A nanobody against a Bacteroidota Fe/B12 periplasmic-binding domain

The target is an Fe/B12 periplasmic-binding domain-containing protein from Bacteroidota, possibly just one domain of it. The binder is a 114-residue nanobody, numbered sequentially rather than by an antibody scheme. All structures and binding outcomes here are computed predictions, not measurements.

Target sequence: MLSEIVSPNPEAPVMVIFGGSPIRRAEVLNLIKSIDADITAYGVLSQEEGLQLLQSLPLVSLVLIGGRYTEDQRFAIKQFIADKLPHTAVTEPGWAYTYNDENIKKDLTKKLAEKMIIRNINNKTK

Starting design: DVQLQESGGGLVQAGGSLRLSCAASGSILSFYLLGWWRQAPGKEREFVARIAGSFIISLADSVKGRFTISIDSAENTLALQMNRLKPEDTAVYYCFARSESSYWGQGTQVTVSS

The nanobody starts with its framework and CDR3 against a loop near the target's N-terminus. Its Trp37, Phe96 and Trp104 gather around target Pro10, and its Phe47 rests on target Val6. Binder Arg98 forms a salt bridge with target Glu11, while binder Ser102 and Ser58 hydrogen-bond to target Glu11 and Glu4, respectively.

CDR1 and CDR2 cover a neighbouring helix and the loop after it. Binder Tyr32 and Leu33 meet target Leu59, and binder Ala52 and Phe55 lie against target Leu57 and Ser56, respectively. Binder Ile56 reaches target Leu2, Leu53 and, on a strand, Tyr42. Each design below is made from the best design so far and compared with it.

The first design, S102T in CDR3, is far inferior by the score. The binder's serine hydrogen-bonds to target Glu11, and with threonine the model finds no reliable binding mode. Since threonine keeps the hydroxyl, its added methyl may crowd the site or turn that hydroxyl away.

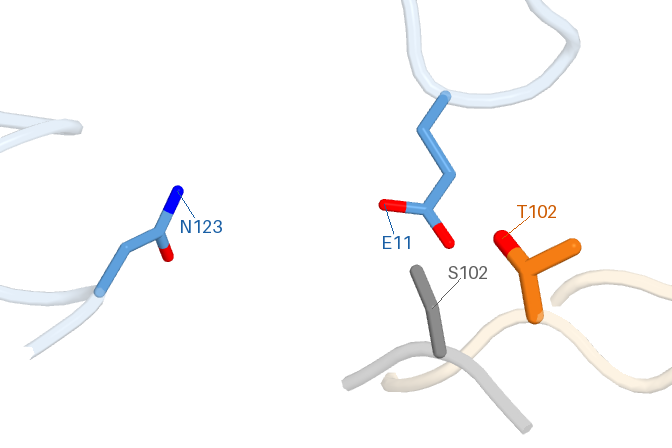
S102T with target Glu11 and Asn123; in the close-ups the old side chain is gray, the new one orange and the target's residues blue. Each close-up shows one of several predicted models, with close polar atoms joined by dashes; the text follows the consensus of the predictions, so the two can differ.

G53R/I57Y, in CDR2, is also far inferior. Binder Gly53 only grazes target Ser56 and Leu57, and binder Ile57 hardly reaches target Glu4. The mutant cannot be placed with confidence. Both mutations add bulk, and either could be responsible.

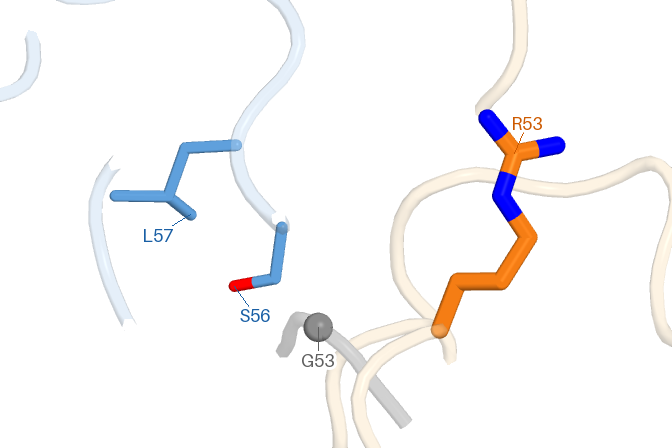
G53R with target Ser56 and Leu57.

L33W, in CDR1, comes out inferior by the score. The binder's leucine lies against target Leu59, whereas the tryptophan design has no dependable pose. A rigid indole may be too large for this space.

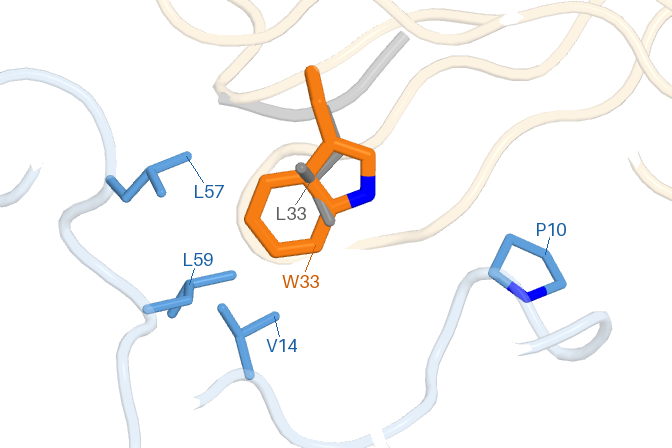
L33W with target Pro10, Val14, Leu57 and Leu59.

With I56L/S58T the score is essentially unchanged, and the starting design stays. Binder Leu56 meets the same target residues as the isoleucine: Leu2, Tyr42 and Leu53. Binder Thr58 touches target Glu4 without the serine's hydrogen bond, which suggests that this bond is dispensable.

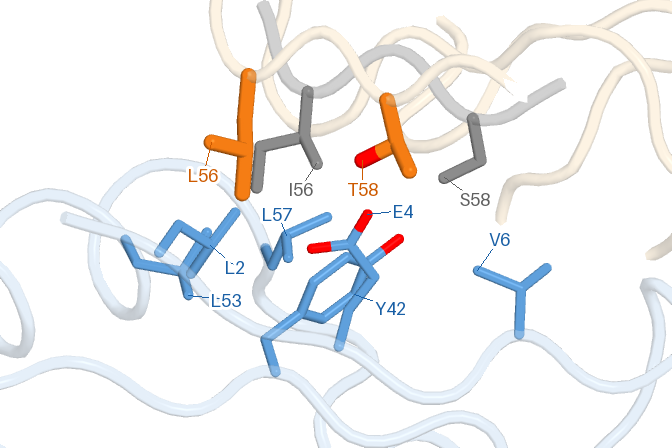
I56L/S58T with target Leu2, Glu4, Val6, Tyr42, Leu53 and Leu57.

Y32F/S102K is inferior by a wide margin. Binder Tyr32 sits on target Pro58 and Leu59, and binder Ser102 bonds to target Glu11, but the mutant yields no trustworthy complex. Lysine might seem a natural partner for glutamate, yet the earlier S102T result makes replacing the serine a plausible cause. The loss of the tyrosine's hydroxyl cannot be judged separately.

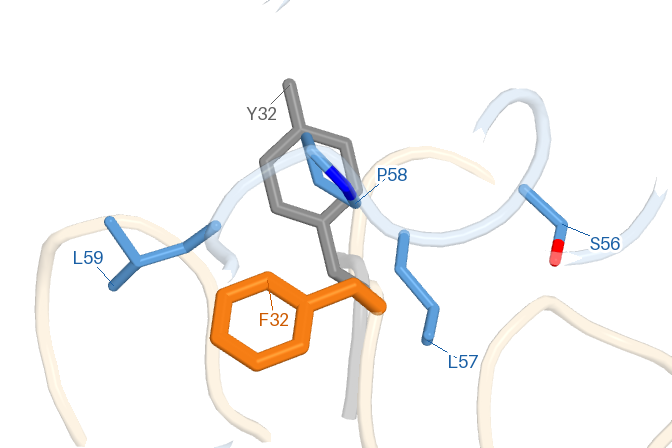
Y32F with target Ser56, Leu57, Pro58 and Leu59.

A52V, in CDR2, is far inferior by the score. The binder's alanine fits against target Leu57, and valine leaves the docking uncertain. The fit is probably too close for a branched side chain, even a hydrophobic one.

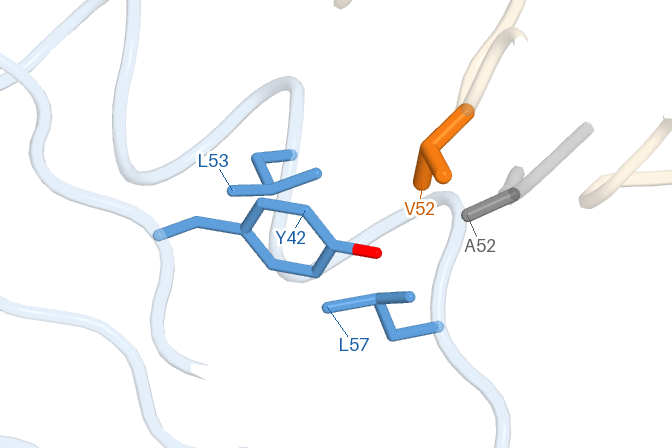
A52V with target Tyr42, Leu53 and Leu57.

F55S likewise gives a far inferior design. The binder's phenyl ring lies on Ser56 of the target helix, and without it no convincing pose emerges. Serine presumably offers too little nonpolar surface to cover this patch.

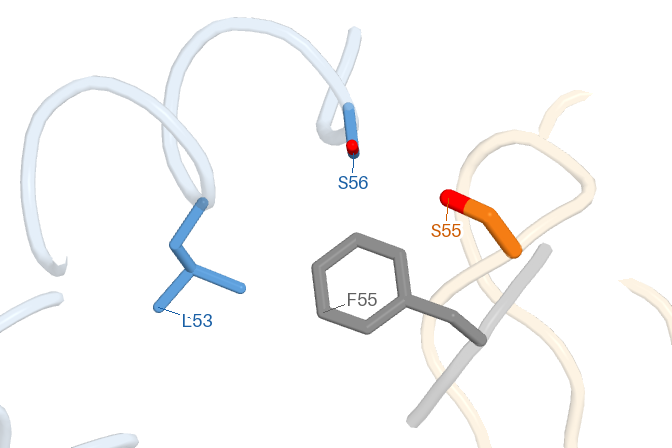
F55S with target Leu53 and Ser56.

S58V/S102I is far inferior too, and cannot be docked reliably. It removes the binder hydroxyls that bond to target Glu4 and Glu11. Threonine, similar in shape to valine, was tolerated at binder position 58 alongside I56L, so position 102 is the likelier culprit, though this pair cannot prove it.

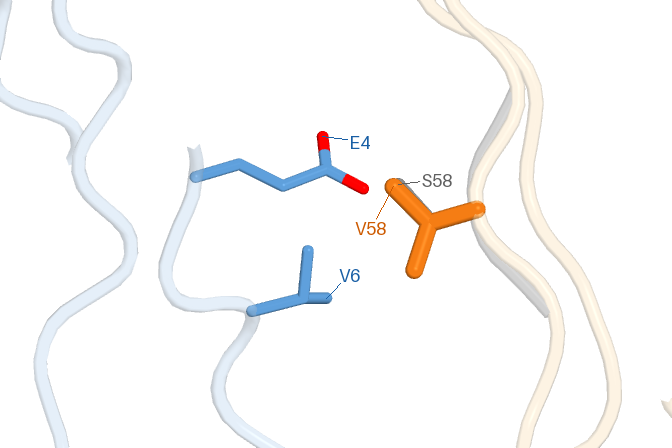
S58V, laid onto the earlier design's pose, with target Glu4 and Val6.

L34I/R50Q is superior by the score and becomes the best design so far. In CDR2, binder Arg50 only brushes target Val6, Thr40 and Tyr42, whereas the shorter, neutral Gln50 hydrogen-bonds to Tyr42. Binder residue 34, in CDR1, has no lasting target contact as either leucine or isoleucine, but neighbouring Leu33 now meets target Leu57. A better fit at Tyr42 is a reasonable explanation, although an indirect effect of Ile34 remains possible.

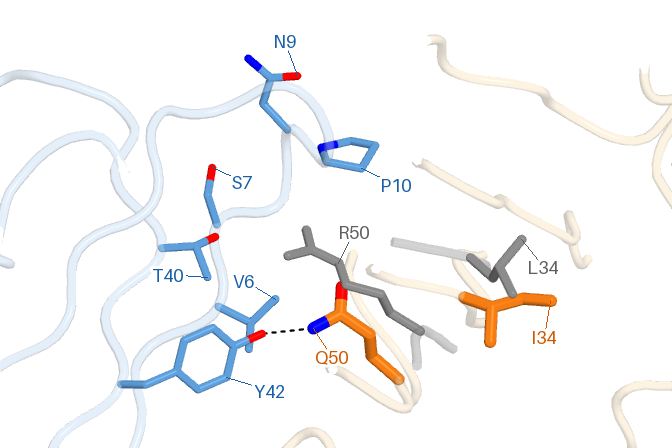
L34I/R50Q with target Val6, Ser7, Asn9, Pro10, Thr40 and Tyr42.

On this new background, A52S is far inferior. Binder Ala52 now touches both target Tyr42 and Leu57, and with serine the model loses confidence in the complex. Burying a hydroxyl there may be costly. Taken with A52V, this suggests a site that needs something both small and nonpolar.

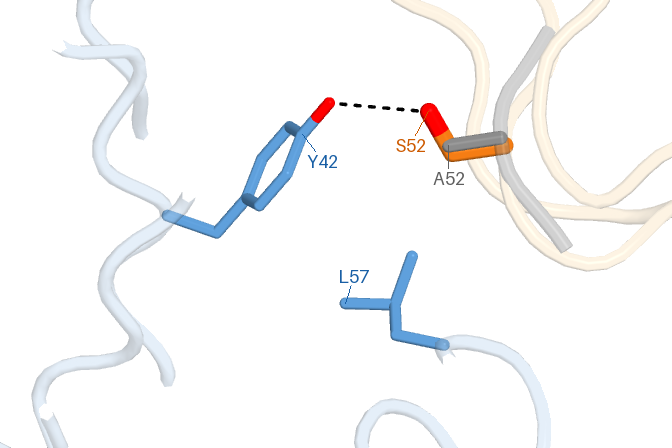
A52S with target Tyr42 and Leu57.

L33E/F96W is far superior by the score, and both mutations are carried forward. Binder residue 33 trades its contact with target Leu57 for a hydrogen bond to target Tyr42, whose hydroxyl is a good donor for a carboxylate. In CDR3, binder Trp96 stays on target Pro10, offering it a broader aromatic face than phenylalanine does. Elsewhere, binder Phe55 gains contact with target Leu53, binder Trp37 loses its bond to the backbone of target Pro8, and binder Ile56 leaves target Leu2. Either mutation, or both, could account for the predicted gain.

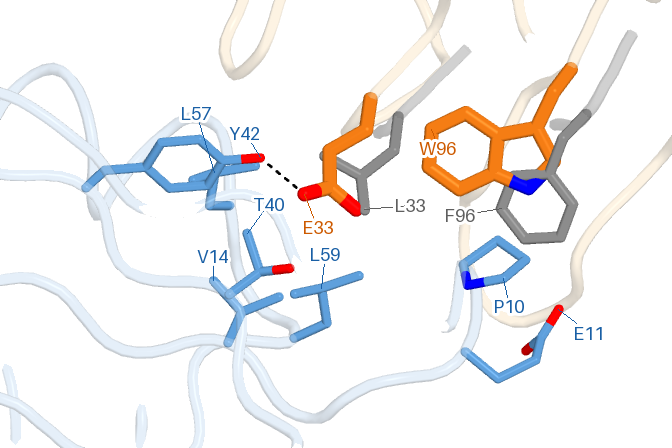
L33E/F96W with target Pro10, Glu11, Val14, Thr40, Tyr42, Leu57 and Leu59.

Q50M is about level by the score, so glutamine stays. Binder Gln50 rests on target Val6 and hydrogen-bonds to target Tyr42, while methionine simply lies against both. With binder Glu33 available to bond to the tyrosine, a neutral side chain of about this length may be all that position 50 needs.

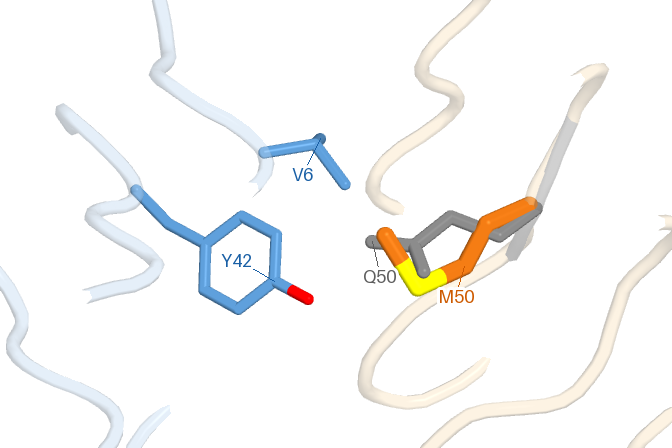
Q50M with target Val6 and Tyr42.

Y32H/F55K is far inferior by the score. Binder His32 shifts from the tyrosine's place on target Pro58 and Leu59 to Leu57 and Leu59, bonding to the Leu59 backbone. Binder Lys55 hydrogen-bonds to target Gln52 but gives up the phenyl ring's spread over Glu49, Gln52 and Leu53. Binder Ile56 regains target Leu2, and binder Glu100 replaces Arg98 against target Leu59. The new hydrogen bonds apparently do not repay the lost aromatic packing, though the two mutations cannot be separated.

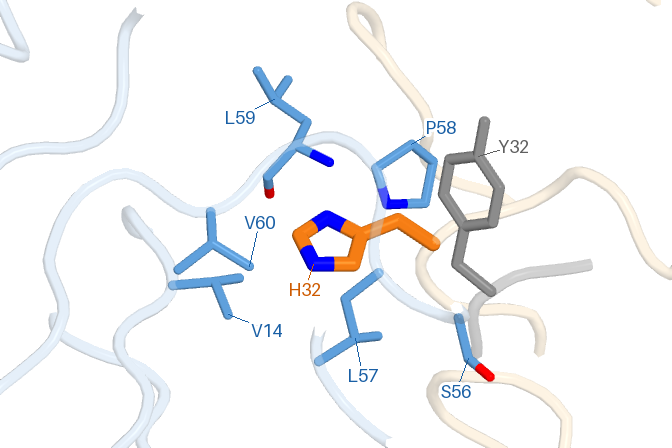
Y32H with target Val14, Ser56, Leu57, Pro58, Leu59 and Val60.

G53W produces a far inferior design with no credible pose. Binder Gly53 sits at the very edge of contact with target Leu53, Ser56 and Leu57. That may look like a gap to fill, but there is probably no room for an indole, or the CDR2 backbone may need glycine's flexibility.

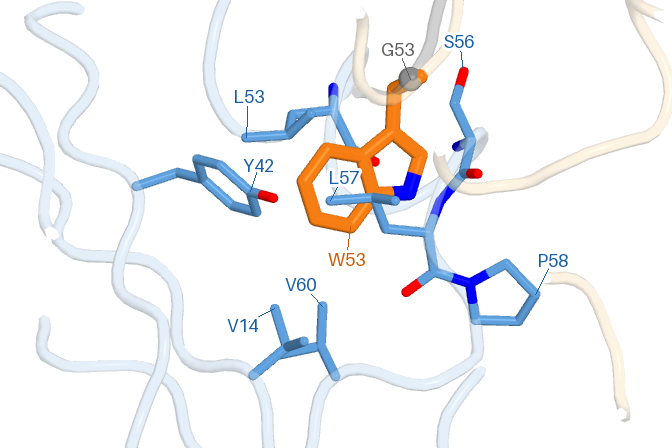
G53W, laid onto the earlier design's pose, with target Val14, Tyr42, Leu53, Ser56, Leu57, Pro58 and Val60.

By the score, F55Y is far inferior. The binder's tyrosine keeps contact with target Gln52 and bonds to the backbone of target Leu53, but loses the phenylalanine's packing against Glu49 and Leu53. Binder Ile56 again picks up target Leu2. Accommodating the hydroxyl seems to pull the ring from its seat on the helix, at a cost the new bond does not cover.

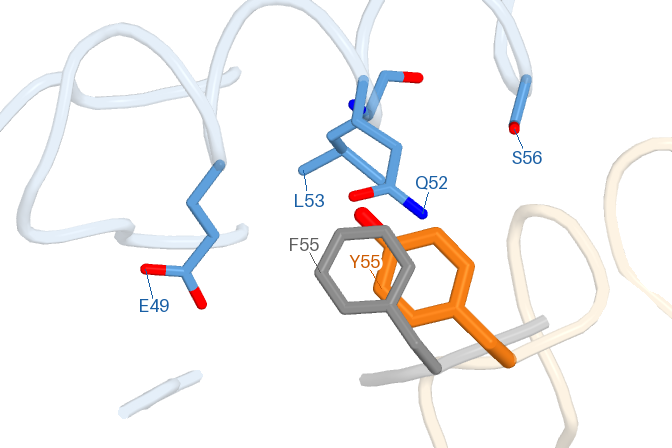
F55Y with target Glu49, Gln52, Leu53 and Ser56.

G53S/F55W is far inferior as well, and its placement is unresolved. It adds a side chain where binder Gly53 skims target Leu53, Ser56 and Leu57, and enlarges the ring that covers target Glu49, Gln52 and Leu53. Either change could upset the fit of CDR2 against the helix.

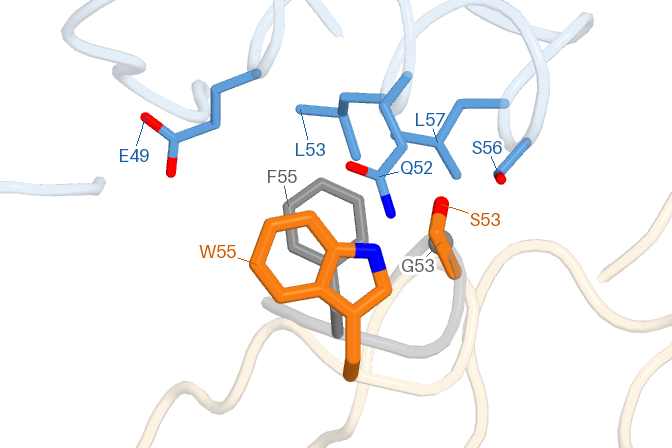
G53S/F55W, laid onto the earlier design's pose, with target Glu49, Gln52, Leu53, Ser56 and Leu57.

Y32R/G53Y also ranks far inferior, with no well-defined complex. Arginine replaces the binder ring on target Pro58 and Leu59, while tyrosine takes the glycine's place beside the target helix. Given G53W, bulk at binder position 53 could suffice to explain this, so little is learned about the arginine.

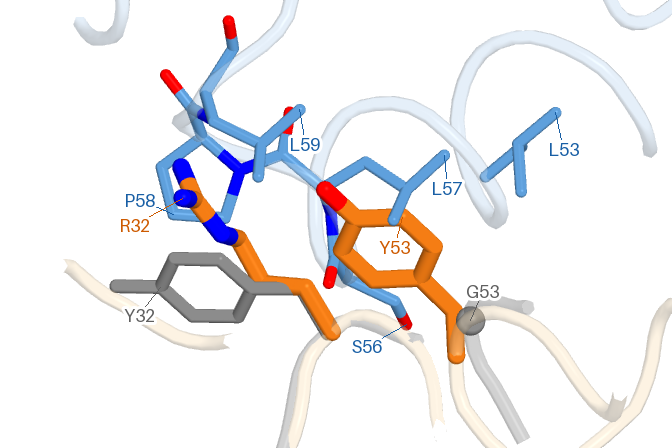
Y32R/G53Y, laid onto the earlier design's pose, with target Leu53, Ser56, Leu57, Pro58 and Leu59.

F55H/S102H is far inferior by the score, and the model settles on no clear pose. One histidine replaces the binder's phenyl ring on target Glu49, Gln52 and Leu53 with a smaller, polar ring. The other replaces the serine bonded to target Glu11. Both positions have proved sensitive to single mutations, so both may contribute.

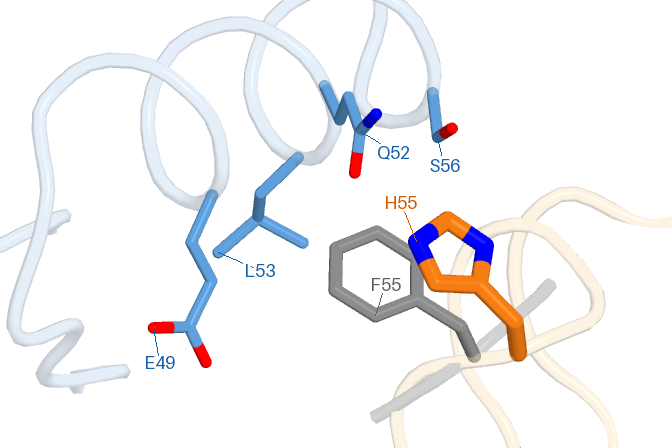
F55H with target Glu49, Gln52, Leu53 and Ser56.

I56Y is superior by the score and is kept. Binder Ile56 touches target Tyr42 and Leu53. Tyrosine retains both, extends to target Glu4 and Gly43, and hydrogen-bonds to the backbone of target Ser3 and Gly43. Leucine at this position only reproduced the isoleucine's contacts, so the gain probably comes from a longer ring that preserves the packing while bringing a hydroxyl to the target's main chain.

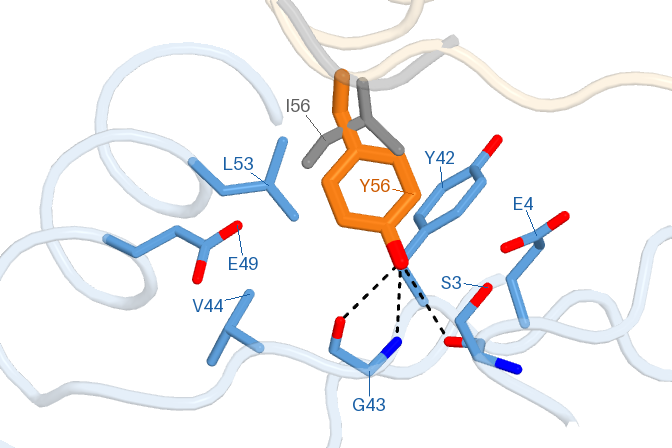
I56Y with target Ser3, Glu4, Tyr42, Gly43, Val44, Glu49 and Leu53.

That design is the best overall. It carries L33E/L34I/R50Q/I56Y/F96W, is far superior to the start by the score, and has a confidently predicted interface.

Final design: DVQLQESGGGLVQAGGSLRLSCAASGSILSFYEIGWWRQAPGKEREFVAQIAGSFYISLADSVKGRFTISIDSAENTLALQMNRLKPEDTAVYYCWARSESSYWGQGTQVTVSS

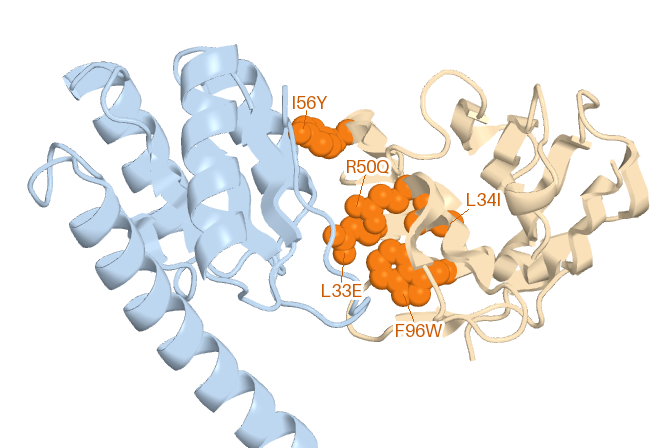
The final complex, with the target pale blue, the binder pale orange and the side chains that differ from the start as orange spheres.

The predictions favor a binder that closely surrounds target Tyr42. Binder Glu33 and Gln50 hydrogen-bond to it, with methionine an equal alternative at position 50, while binder Ala52 and Tyr56 pack against it. Tyr56 also ties CDR2 to the target backbone at Ser3 and Gly43.

On the target's N-terminal loop, the modelled interface uses aromatic side chains: binder Trp37, Trp96 and Trp104 around Pro10, and binder Phe47 on Val6. Target Glu11 is best served by the small hydroxyl of binder Ser102. Binder Arg98 bonds to the backbone from target Pro10 to Ala12, although its nearness to target Arg119 is a possible source of repulsion.

Along the target helix and the following loop, the predictions favor phenylalanine at binder position 55, alanine at 52 and glycine at 53. Tyr32 is worth keeping on target Pro58 and Leu59, though it was never changed alone. They argue against tryptophan at binder position 33, bulk at 52, 53 or 102, polar groups at 52 or 55, and giving up close packing for the sake of an extra hydrogen bond.